# Substitutions in a nanobody against a DUF4176 protein

The target is a DUF4176 domain-containing protein from Bacillaceae.

Target sequence: MQFSKEKLLPNGSIVLLKGGTKKIVIYGRKQLLMVEEPVMYDYIGCFYPEGYIDPDYTFVFNHDAIEEIIFVGFVDEEEEAFVGMLN

Starting nanobody, numbered sequentially: EVQLVESGGGLVQPGGSLRLSCTTSTSISILLAVGWYRQAPGKQRELVASIKSLGKKNYADSMKGRFTISRDNARNTVFLEMNNLTTEDTAVYYCNAERVDGSGREHEYWGQGTQVTVSS

All structures and outcomes here are computed predictions, untested by experiment.

## R99Q/G104S

Is R99Q/G104S predicted to improve on the starting design, our first baseline?

Result: Yes, and it becomes the baseline. In the binder's CDR3, G104 only grazes target K22, whereas serine hydrogen-bonds to target K22 and E50. Q99 gives up arginine's hydrogen bond to the target's G19 backbone. The added hydroxyl plausibly outweighs that loss, though neither substitution is tested alone.

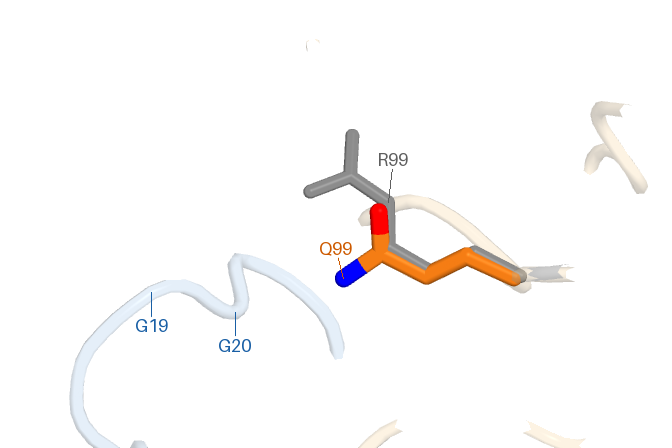
R99Q beside target G19 and G20, with the old side chain gray, the new one orange and target residues blue. Only one of the repeated predictions is pictured each time, with dashes for its possible hydrogen bonds; the discussion ignores those that don't recur across predictions.

## S53I/V100G

Up, down or flat: where does S53I/V100G send predicted binding?

Result: Sharply down, with no reliable docking. In the baseline, S53 of CDR2 hydrogen-bonds to the target's T58 backbone, and V100 of CDR3 rests against target K22 and F47. Isoleucine lacks the hydroxyl and glycine the nonpolar bulk, so either could be responsible.

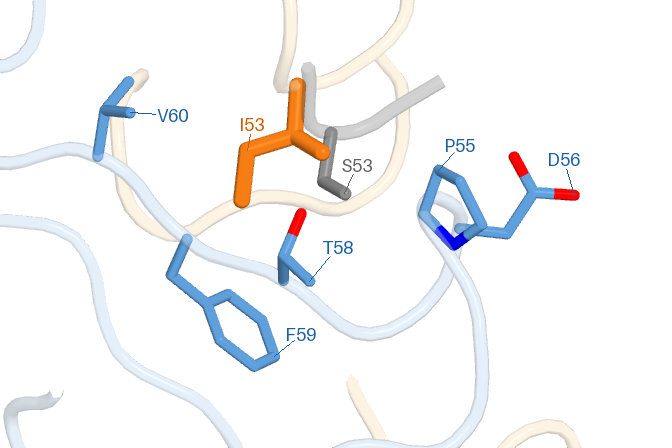
S53I near target D56, T58 and F59.

## I28L/I30A/K57T

Where is I28L/I30A/K57T predicted to land relative to the baseline?

Result: Above it, so all three substitutions carry forward. In CDR1, position 28 has no lasting contact either way, while A30 merely skims target L17 and G19, where isoleucine sat snugly. CDR2 loses K57's salt bridge to target E36. However, binder S27 and S29 gain hydrogen bonds to the backbone of target K18 and V60, respectively. Perhaps a smaller residue 30 lets the loop settle closer.

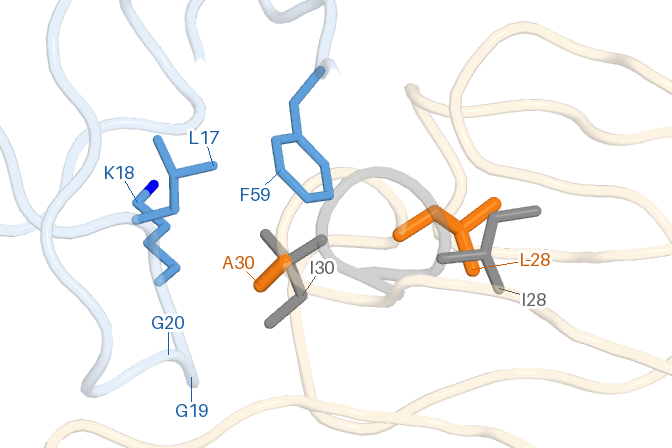
I30A and I28L with target L17 through G20 and F59.

## S27T/D101I

Does S27T/D101I weaken predicted binding?

Result: Yes, greatly. Binder T27 still touches target K18 but loses serine's backbone-to-backbone hydrogen bond, although binder T26 gains a bond to that residue. In CDR3, I101 is as peripheral as the aspartate was, brushing target T21. Threonine's branching may distort CDR1, but these modest changes hardly explain so large a drop.

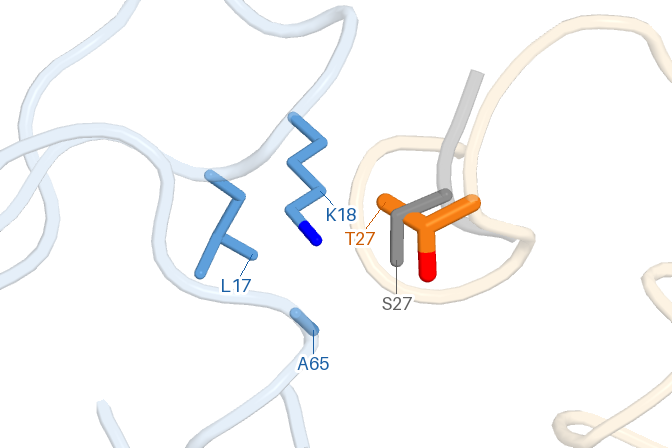
S27T near target L17, K18 and A65.

## S29F/A30Y/L54F

Is S29F/A30Y/L54F expected to be an improvement?

Result: No, it is a long step backward, with no dependable pose. Aromatic rings replace the binder's S29, which bonds to target V60, the small A30, and L54, which nestles among target L33, P55, T58, F59 and V60. Crowding at any of these sites is plausible.

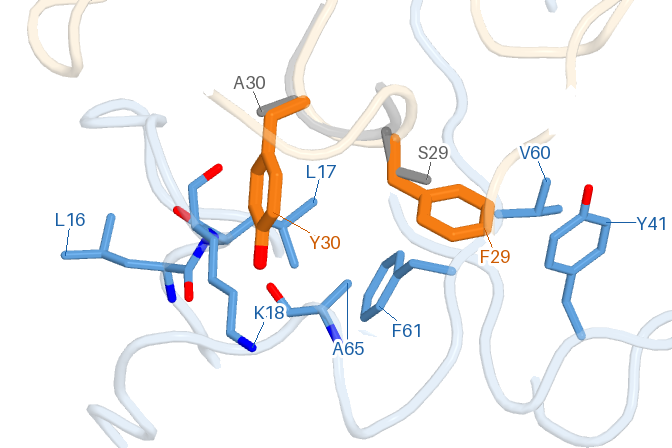
A30Y and S29F, laid onto the earlier design's pose, near target L17, K18, V60 and F61.

## L32T/L54I

Does predicted binding go up, down or stay flat with L32T/L54I?

Result: Down. Binder T32 keeps leucine's aromatic partners, target F47, Y57 and F59, but I54 no longer reaches target F59 and V60. Binder S53 shifts its hydrogen bond from target T58 to V60, and binder K52 loses its salt bridge to target D56. Isoleucine branches nearer the backbone than leucine, which may unseat CDR2.

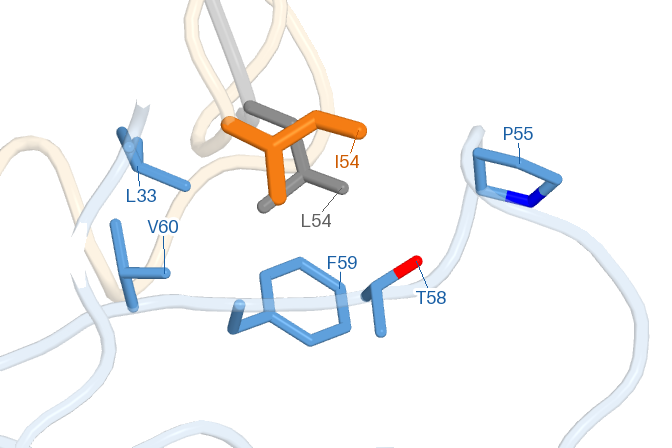
L54I among target L33, P55, T58, F59 and V60.

## L32E/G102R/S104Y

Where does the model place L32E/G102R/S104Y against the baseline?

Result: Far below it, without a trustworthy complex. Glutamate brings a charge to the position where binder L32 meets the target's aromatic patch. Bulky residues also replace G102, whose backbone bonds to target T21, and S104, which bonds to target K22 and E50. Each could be costly.

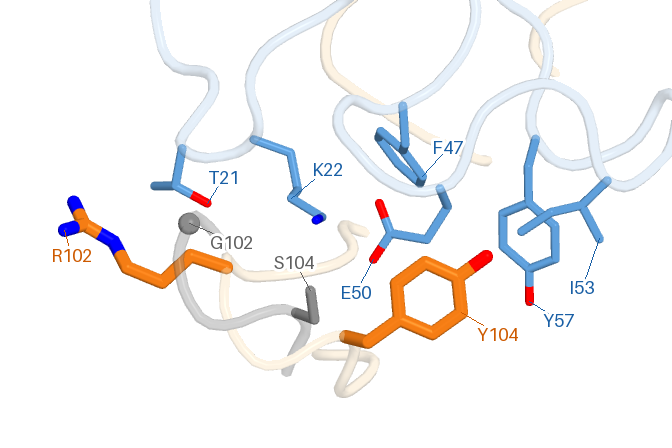
S104Y and G102R near target T21, K22, F47 and E50.

## A30S/A33V/Q99E

Is A30S/A33V/Q99E expected to weaken binding?

Result: Yes. Binder S30 leans more firmly on target L17 than alanine does, and binder position 33 stays out of steady contact. In this baseline, Q99 hydrogen-bonds to the target's G19 backbone, and E99 loses that link. Glutamate cannot donate to a backbone carbonyl as glutamine can, which may contribute.

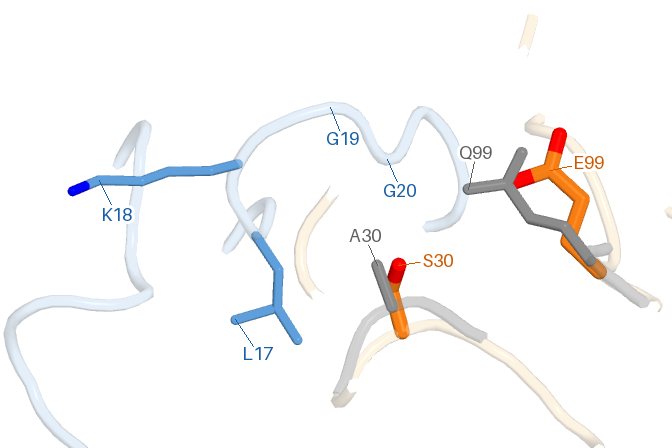
A30S and Q99E beside target L17 through G20.

## S53N/L54P/D101E

Does the model favor S53N/L54P/D101E over the baseline?

Result: No, it falls far behind. Binder N53 bonds to target V60 instead of T58, and P54 retains only target L33 and V60 from leucine's pocket. E101, like aspartate, grazes target T21 and K22. Binder L32 also parts from target F47, and K52 from target D56. Short, rigid proline probably fits CDR2 poorly.

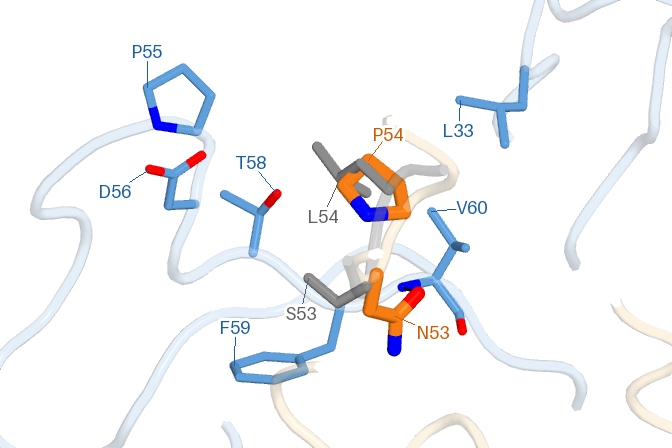
L54P and S53N near target L33, P55, T58, F59 and V60.

## A33V/E106L

Up, down or flat: what is the prediction for A33V/E106L?

Result: Up, and this mutant becomes the baseline. Binder position 33 still has no steady partner, L106 in CDR3 drops glutamate's faint contact with target Y57, and binder L32 loses target F47. The contacts do not explain the gain. A33V also appeared in a losing mutant, so its own contribution is unclear.

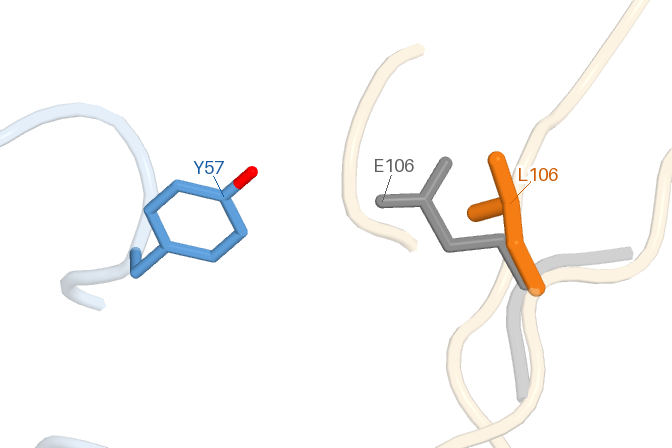
E106L near target Y57.

## A30S/Q99R

Where should we expect A30S/Q99R to land relative to the baseline?

Result: Far below it, by prediction. Binder R99 keeps glutamine's bond to target G19, S30 presses against target L17 where alanine skimmed it, and L32 regains target F47. Nothing here accounts for the drop, though both mutants containing A30S fare worse, casting suspicion on that serine.

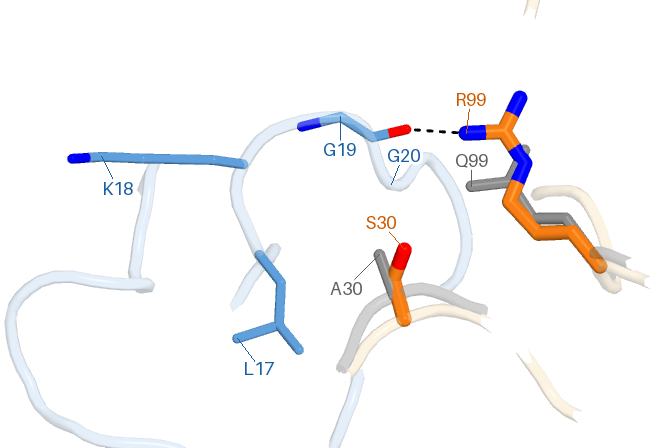
A30S and Q99R beside target L17 through G20.

## S29T/L32M/V100N

Does S29T/L32M/V100N weaken binding in the model?

Result: Yes, severely, and no convincing pose emerges. Threonine adds a methyl where binder S29 bonds to target V60, and flexible methionine replaces L32 against target Y57 and F59. Polar asparagine replaces V100 against target K22 and F47, possibly spoiling a nonpolar fit, but the effects cannot be separated.

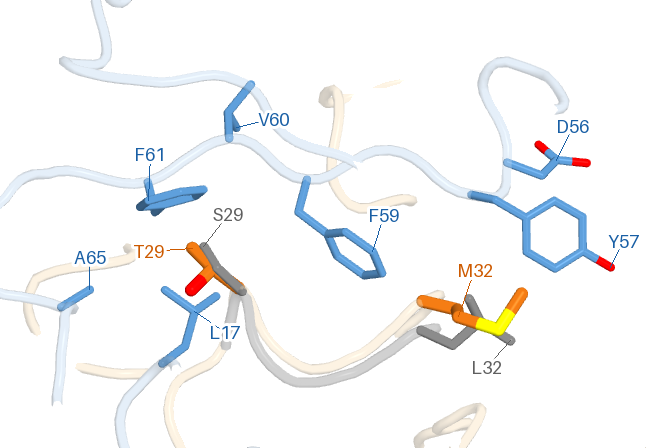
S29T and L32M near target Y57, F59, V60 and F61.

## L31I/L54I

Is L31I/L54I a predicted improvement?

Result: No, it is a large step backward. Binder position 31 grazes target F59 either way, but I54 keeps only target P55 and T58. Binder S27 and S29 lose their hydrogen bonds, and S53 switches from target T58 to V60. A new salt bridge from binder K56 to target D56 evidently does not compensate. Leucine's shape again seems to matter at 54.

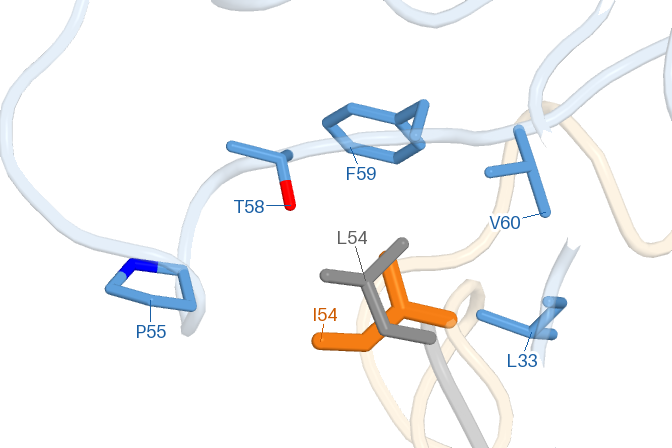
L54I with target L33, P55, T58, F59 and V60.

## T26Y/G102L

Is modelled binding up, down or flat with T26Y/G102L?

Result: Steeply down. Binder Y26 adds target K18 to threonine's contact with G19. L102 lies against target T21 but loses glycine's backbone hydrogen bond to it. CDR3 may need a backbone shape here that glycine adopts more easily, although tyrosine could share the blame.

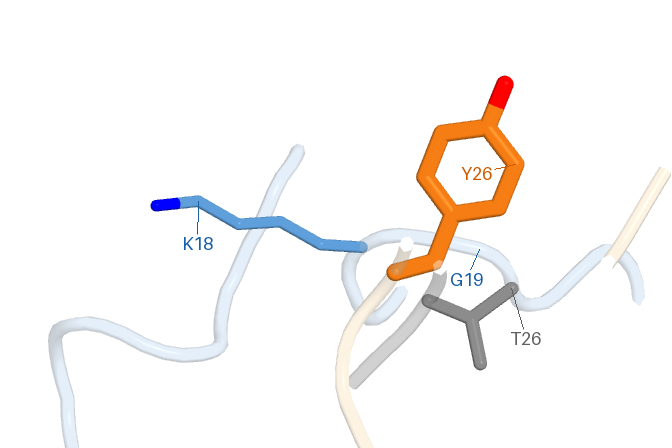
T26Y beside target K18 and G19.

## L31I/G55S

Where does L31I/G55S land in the predictions?

Result: Far below the baseline. Binder I31 still just brushes target F59, and S55 in CDR2 adds a light touch on target L33 to glycine's on V35. Binder S27 loses its backbone bond to target K18, as in the other L31I mutant, suggesting that isoleucine disturbs CDR1.

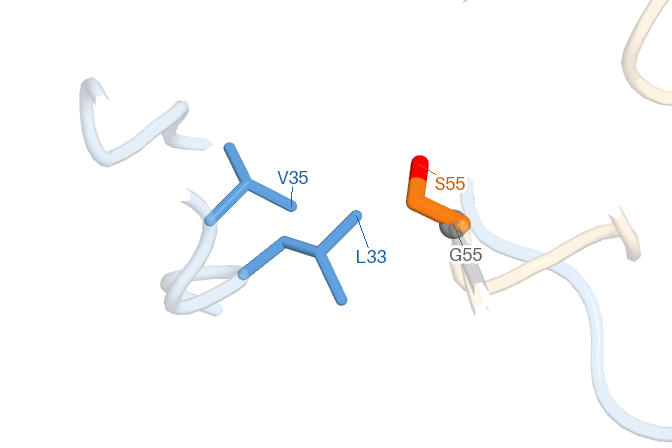
G55S near target L33 and V35.

## T26A/S27A/S53D

Is T26A/S27A/S53D predicted to weaken binding?

Result: Yes, drastically, leaving no credible docking. Alanines trim binder T26 and S27, which meet target G19 and K18. Aspartate replaces S53, putting a negative charge by the target's T58 backbone and F59 ring, where a neutral hydrogen-bond donor probably fits better. The individual costs are unknown.

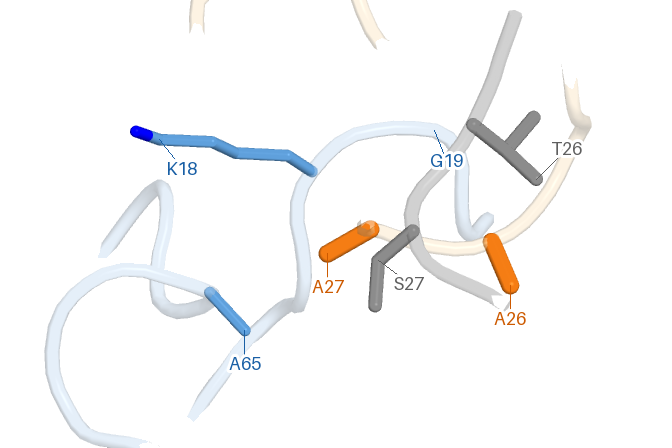
S27A and T26A near target K18, G19 and A65.

## S29V/A30Q

Does S29V/A30Q improve on the baseline in the model?

Result: No, it is much worse. Binder V29 trades serine's hydrogen bond to target V60 for contact with F61, and Q30 presses on target L17 and G20, which alanine only skimmed. Binder L32 regains target F47, but S27 loses its bond to target K18. Larger side chains may push CDR1 out of position.

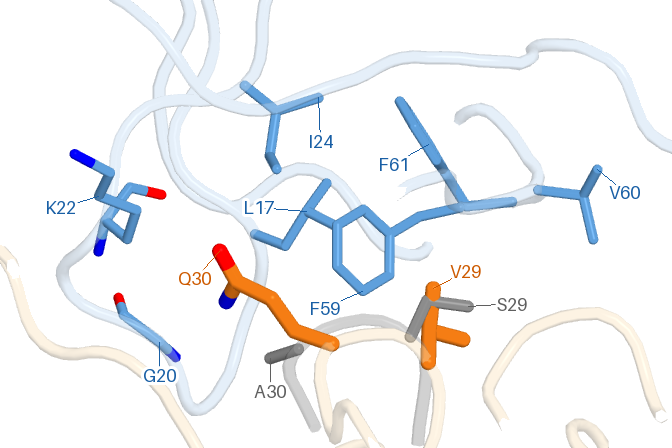
A30Q and S29V near target L17, G20, V60 and F61.

## What this target wants

The best design carries I28L/I30A/A33V/K57T/R99Q/G104S/E106L. It has a confidently modelled interface and is predicted to bind far better than the start.

Final sequence: EVQLVESGGGLVQPGGSLRLSCTTSTSLSALLVVGWYRQAPGKQRELVASIKSLGKTNYADSMKGRFTISRDNARNTVFLEMNNLTTEDTAVYYCNAEQVDGSSRLHEYWGQGTQVTVSS

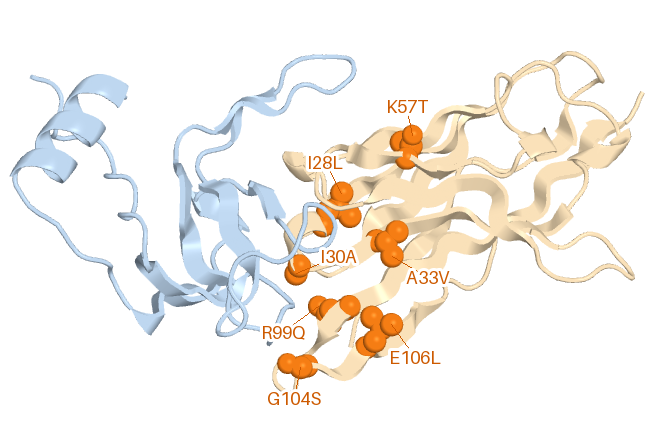
The final complex, with the target pale blue, the binder pale orange and side chains that differ from the start as orange spheres.

Because substitutions always came in groups, these preferences are inferences. In CDR1, the predictions favor small residues: S27 and S29 bonding to the backbone of target K18 and V60, with alanine at 30. Nonpolar L32 covers target Y57 and F59.

In CDR2, they favor S53 bonding to target T58 and leucine at 54 filling the pocket of target L33, P55, T58, F59 and V60. Binder K52 pairs with target D56, and framework N73 bonds to target Y41, though neither was varied.

In CDR3, they favor neutral Q99 bonding to target G19, nonpolar V100 against target K22 and F47, glycine at 102 by target T21, and S104's hydroxyl reaching target K22 and E50.

The predictions argue against enlarging binder positions 27, 29, 30 or 102, swapping leucine for isoleucine at 31 or 54, and placing acids at 32, 53 or 99. Added side-chain contact generally fares poorly here when it comes with lost hydrogen bonds along the backbone.